Designing a minibinder against a putative pterin-4-alpha-carbinolamine dehydratase

The target is a putative pterin-4-alpha-carbinolamine dehydratase from an Acidobacteriota bacterium. Its binding site is made of loops and parts of helices and strands, with a few nonpolar side chains among many charged and polar ones.

Target sequence: MRIAVSRPIPREAPVTSATLPLRSNLSICSRVYAMEVTLYTKSDCPLCDDAKEAIHAAGLTAQEVDIDRDPELQRRFSNDVPVVFIDGVEAFRHHVAADDFKPFLLAAEKCIPCRGGVPPLKGKELKAIRDSLGSDWNVVNEHHLEKEFRFKDFAEALAFTNKVGAIAEAEGHHPDIYVAWGKVRITIWTHKIDGLTRSDFVLAAKIDRLLDTSARRT

Starting binder, a minibinder of 64 residues in two helices: NRDEELRELDRIDREIGRAMYKTYHRLYKRAGKRDKKELTRIYVRAYREFERVMKELFREVRRQ

At the start, binder tyrosines gather around target P46, L47 and H94, the second helix passes over target H95, and charged binder residues pair with target D80, E90, D100 and R216. All structures and changes in binding described here are predicted, not measured. Each design mutates the current lead, meaning the best binder so far, and is compared with it.

The first design is D13S+Y24R. Binder D13 forms a salt bridge with target R216, and binder Y24 rests against target L47. Predicted binding is greatly reduced, and the binder cannot be placed reliably on the target. Removing a charge pair and putting a charge beside a leucine could both hurt, but their effects cannot be separated.

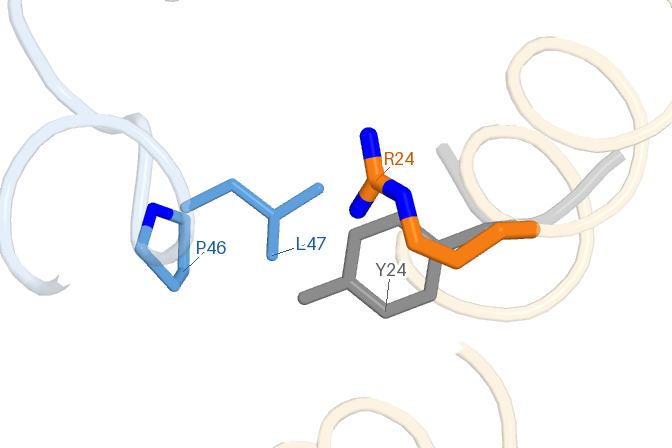
Y24R near target P46 and L47, with the old side chain in gray, the new one in orange and target residues in blue. In every panel, a dashed line is a polar contact in that particular model; the text follows the consensus of the predictions, so the two can differ.

In R14D+G17N, the original arginine pairs with target E90 while lying near the like charge of target R93, and the glycine grazes target H94. Predicted binding is essentially unchanged, so the starting binder stays. The pose shifts, with binder D14 just reaching target R216 and binder N17 finding no stable partner. Binder D13 loses its salt bridge to target R216, while binder D3 gains one to target R150, so gains may offset losses.

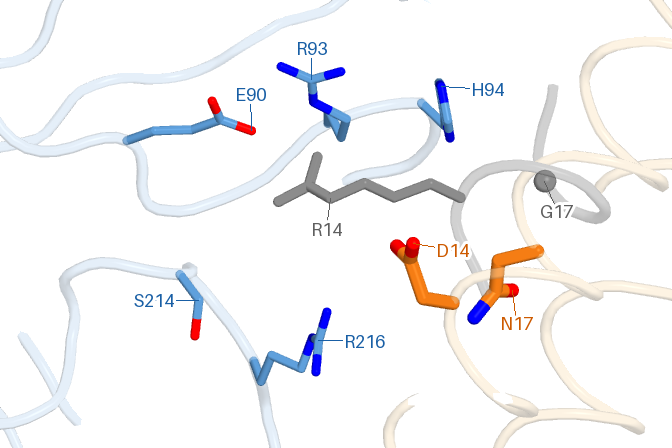
R14D+G17N with target E90, R93, H94, S214 and R216.

K22R+K55P replaces a lysine lying against target N79 and another that brushes target R216. This design scores far below the current lead. Neither new residue holds a contact, the binder moves, and its R14 loses the salt bridge to target E90. Proline lacks the backbone NH needed for helical hydrogen bonding, so distortion of the second helix is plausible, although K22R may contribute.

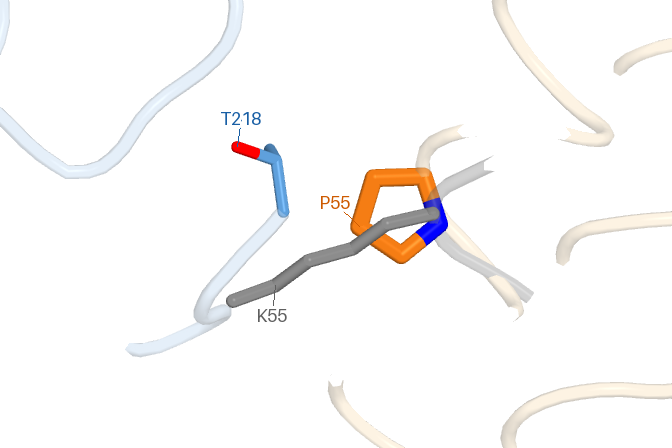
K55P near target T218, with the old binder overlaid on the new pose.

D13W changes only the aspartate paired with target R216. Predicted affinity decreases. The tryptophan finds no lasting contact, and in the shifted pose binder R14 again parts from target E90. A bulky ring seems a poor substitute for a small acid beside this positively charged surface.

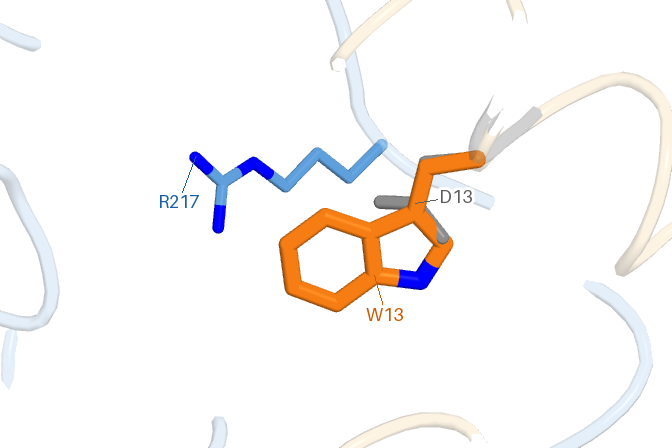
D13W near target R217, with the old binder overlaid on the new pose.

Y24M+Y43R replaces two tyrosines, one on each helix, that both lean on target L47. Predicted binding is sharply reduced, and no dependable binding arrangement emerges. Aromatic rings offer a leucine broad nonpolar faces, which a flexible methionine and a charged arginine may fail to reproduce.

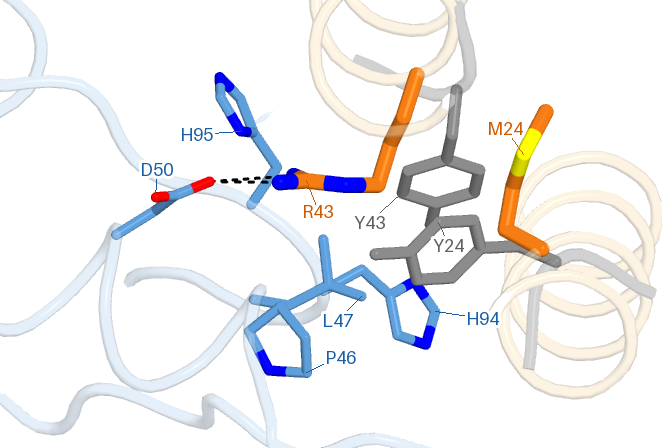
Y24M+Y43R with target P46, L47, D50, H94 and H95.

E51R reverses the charge of a second-helix glutamate that has only glancing contact with target R216. The design scores below the current lead. The arginine just reaches target R217, and the binder shifts, giving up its links to target E90 and the backbone of target R150. A long positive side chain may be unwelcome so near the target's arginines.

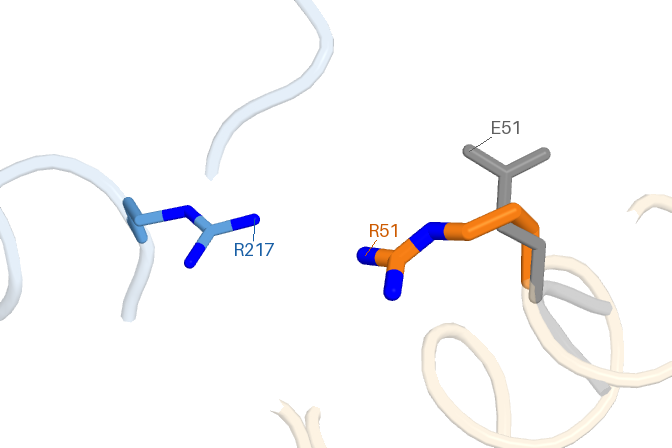
E51R near target R217, with the old binder overlaid on the new pose.

E51Q gives the same glutamate, at the fringe of target R216, a neutral amide of similar size. Predicted binding is improved, and this design becomes the current lead. The glutamine still only skims target R216, so the contacts do not explain the gain. Taken with E51R, the result suggests that this position prefers a neutral polar group to either charge.

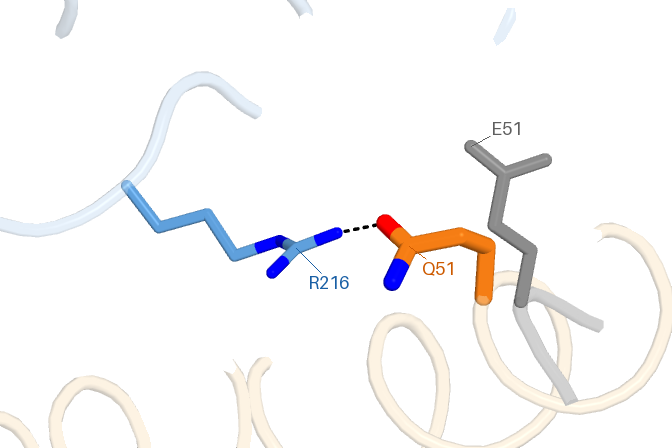
E51Q beside target R216.

With E51Q carried forward, Y24S+R59P replaces a tyrosine against target L47 and an arginine against target D136. Predicted affinity decreases steeply, and the binder's placement becomes uncertain. Serine is probably too small to cover the leucine, and proline may disrupt the second helix. Every replacement of binder Y24 so far accompanies a large loss, though always alongside another mutation.

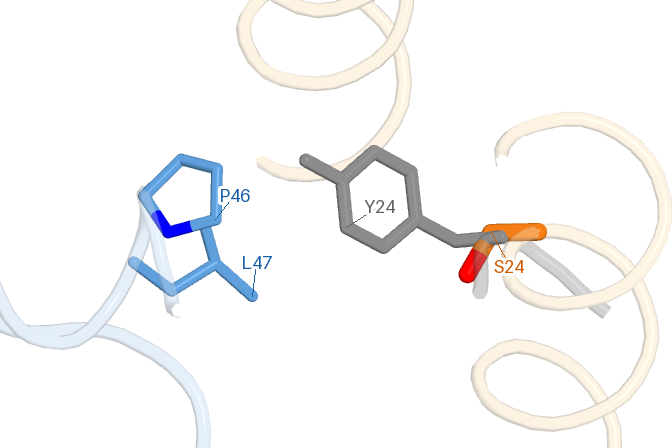
Y24S near target P46 and L47, with the variant overlaid on the earlier design's pose.

In I16M+F58K, the isoleucine has no regular partner on the target, while the phenylalanine lies against target R216. Predicted binding is reduced. Neither replacement engages the target, and the altered pose brings binder R2 and R59 near the like charges of target R150 and R130. The lysine may be repelled by nearby target arginines, or the methionine may disturb the binder's own packing.

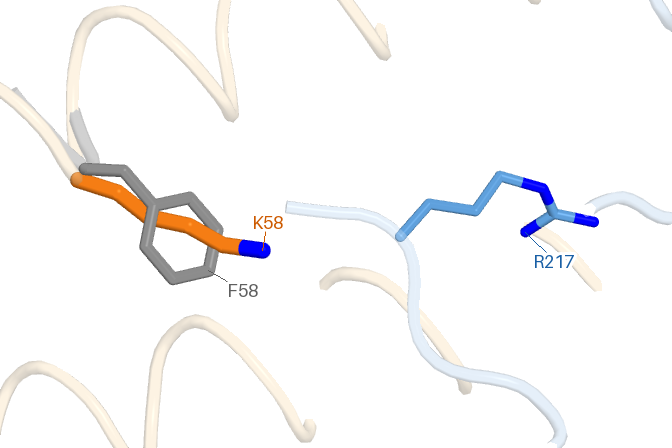
F58K near target R217, with the old binder overlaid on the new pose.

R14K+R63W changes two arginines. In the current lead, binder R14 sits near target R93, and binder R63 forms a salt bridge with target D136. The design scores far below that lead. The lysine scarcely reaches target S214, while the tryptophan hydrogen bonds to target D136 and lies against target K147 and E148. These added contacts may not repay the lost charge pair and the contacts lost at target R150 and N79, but the size of the drop is not clearly explained.

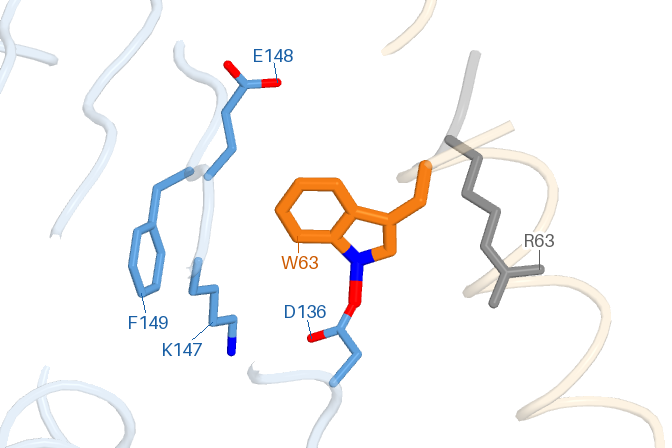
R63W with target D136, K147, E148 and F149, with the old binder overlaid on the new pose.

R48S shortens a second-helix arginine that lies along target H95, hydrogen bonds to it and forms a salt bridge with target D100. Predicted affinity decreases. Serine keeps only a faint contact with the histidine. This single mutation suggests that the arginine's reach and charge are useful here, where an acidic partner is available.

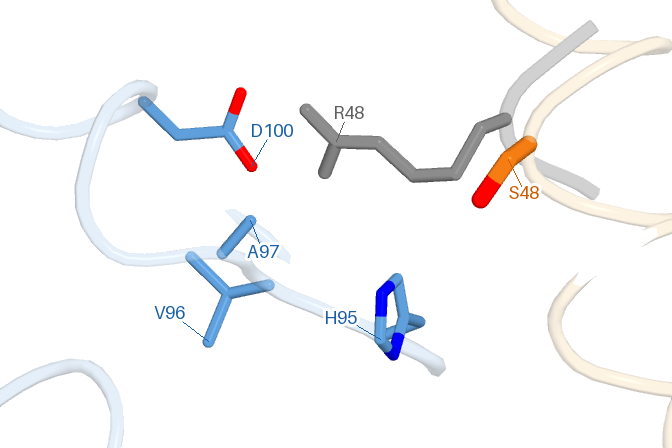
R48S with target H95, V96, A97 and D100.

R2Y+F58G replaces an arginine that touches target R150 and hydrogen bonds to its backbone, along with the phenylalanine against target R216. Predicted binding is about the same, and neither mutation is kept. The tyrosine settles against target R150 and F151, the glycine has no firm contact, and binder R62 gains a salt bridge to target D136. The ring of binder F58 appears dispensable in this setting, so its removal alone may not explain the I16M+F58K result.

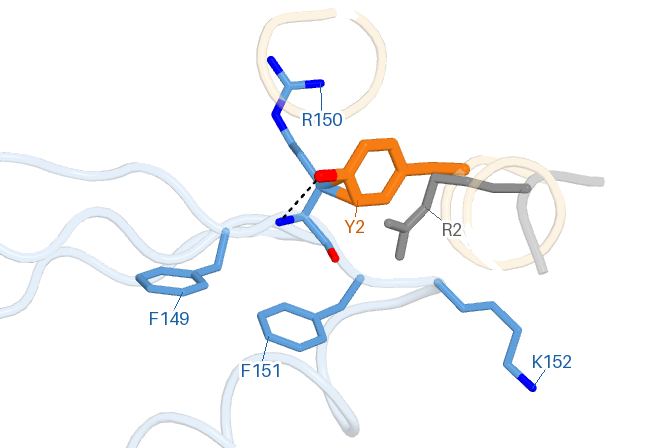
R2Y with target F149, R150, F151 and K152.

R2H+R48P alters the arginine bonded to the backbone of target R150 and the one spanning target H95 and D100. A large decrease in predicted affinity follows. The histidine has no steady partner, and the proline hardly reaches target H95. As the pose shifts, binder V44 leaves target H95 and binder Y47 loses its hydrogen bond to the backbone of target R93. The loss exceeds that of R48S, perhaps because proline also bends the helix, though R2H may share the cost.

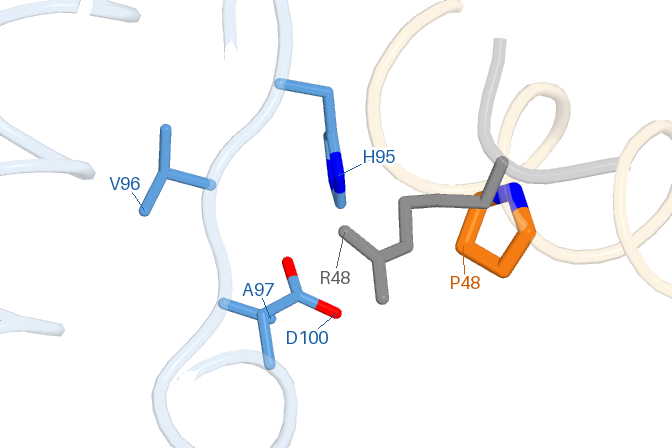
R48P with target H95, V96, A97 and D100.

Next comes Y21I+Y43M. Binder Y21 nestles among target L47, N79 and H94 and hydrogen bonds to the backbone of target V81, while binder Y43 meets target L47. Predicted binding is reduced. The isoleucine retains only target H94, and the methionine makes no stable contact. Thinner packing around target L47 is a likely cause, with neither mutation isolated.

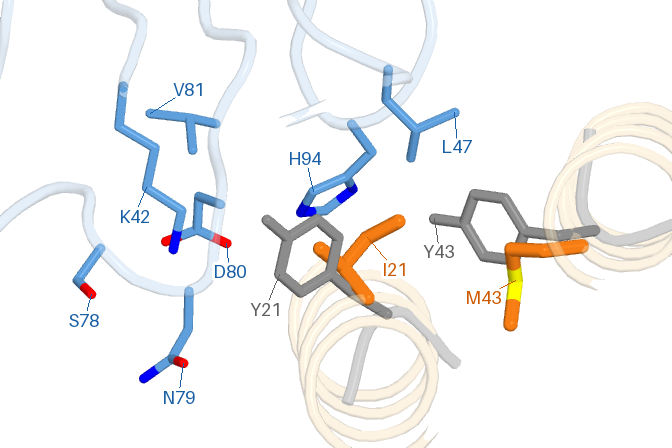
Y21I+Y43M with target residues including L47, N79, V81 and H94.

T40H+Y47I changes two second-helix residues. The threonine lightly touches target L47, and the tyrosine rests on target H94 and H95 while hydrogen bonding to the backbone of target R93. Predicted affinity increases, and both mutations join E51Q in the current lead. Binder H40 reaches target P46 and L47 and hydrogen bonds to target D50, while binder I47 keeps contact with both target histidines. Binder Q51 now bonds to the backbones of target R93 and H95, although binder Y21 and R48 lose their hydrogen bonds to target V81 and H95, respectively. The smaller isoleucine may let the glutamine approach this backbone, but the new histidine could equally account for the gain.

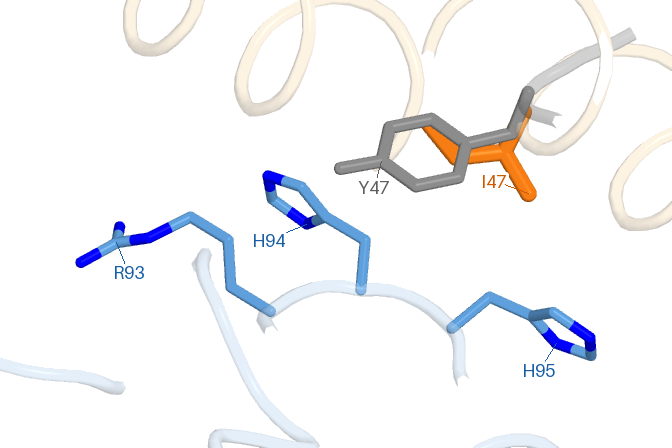
Y47I with target R93, H94 and H95.

H25E+Y28R lies on the first helix, where the histidine has no consistent target contact and the tyrosine sits against target P46. The design scores above the current lead and replaces it. Binder R28 keeps the proline contact and adds both a salt bridge and a backbone hydrogen bond to target D44. Elsewhere, binder D13 pairs with target R93, and binder H40 leaves target P46. Arginine plausibly suits this spot because its stem can pack while its tip meets the acid. Binder E25 holds no target contact, but an indirect contribution cannot be excluded.

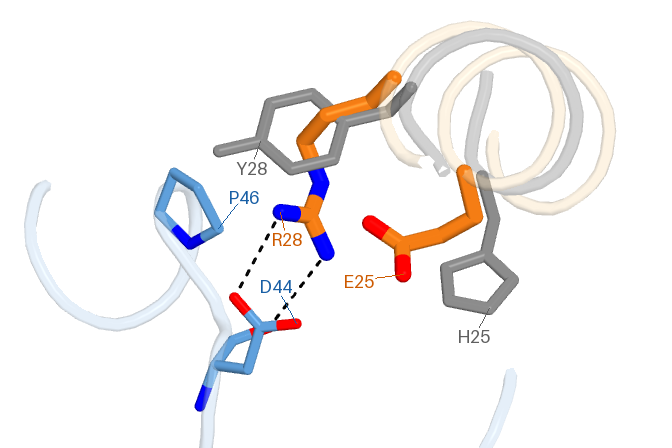
H25E+Y28R with target D44 and P46.

R2T replaces the arginine that now lies against target F151 and hydrogen bonds to the backbone of target R150. Predicted binding is effectively unchanged, and the current lead stays. Threonine makes no lasting contact, which suggests that the interactions at this end of the binder contribute little.

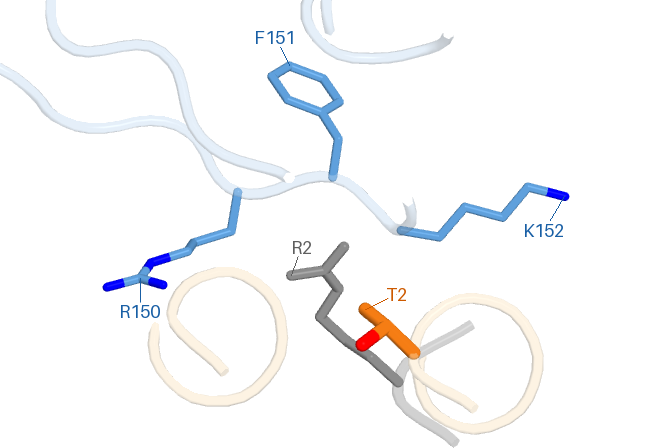
R2T with target R150, F151 and K152.

The best design overall carries H25E+Y28R+T40H+Y47I+E51Q. Its predicted binding is greatly improved over the start, and its interface is modelled with confidence.

Final sequence: NRDEELRELDRIDREIGRAMYKTYERLRKRAGKRDKKELHRIYVRAIREFQRVMKELFREVRRQ

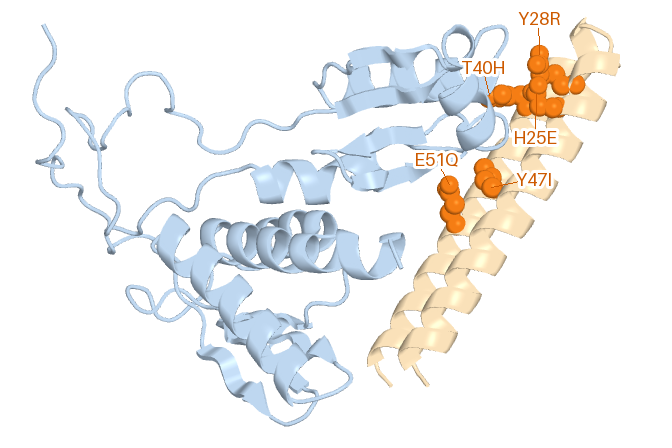
The whole final complex, with the target in pale blue, the binder in pale orange and side chains that differ from the start as orange spheres.

The predictions favor a binder that covers target L47 with aromatic side chains, here binder Y21, Y24 and Y43, although the evidence for each comes from paired mutations. Along target R93 to H95, they favor nonpolar packing from binder V44 and I47, a neutral amide at binder position 51, and a long positive side chain at binder position 48 to reach target D100. They also favor designs with binder R28 facing target D44 and binder H40 hydrogen bonding to target D50. A small acid at binder position 13 suits the nearby target arginines, while binder position 2 can tolerate change.

The predictions disfavor proline within the second helix, loss of the tyrosines around target L47, a bulky ring at binder position 13, and added positive charge at binder position 51 and possibly 58. Positive side chains appear most useful where they can reach an acidic partner while preserving the packing around them.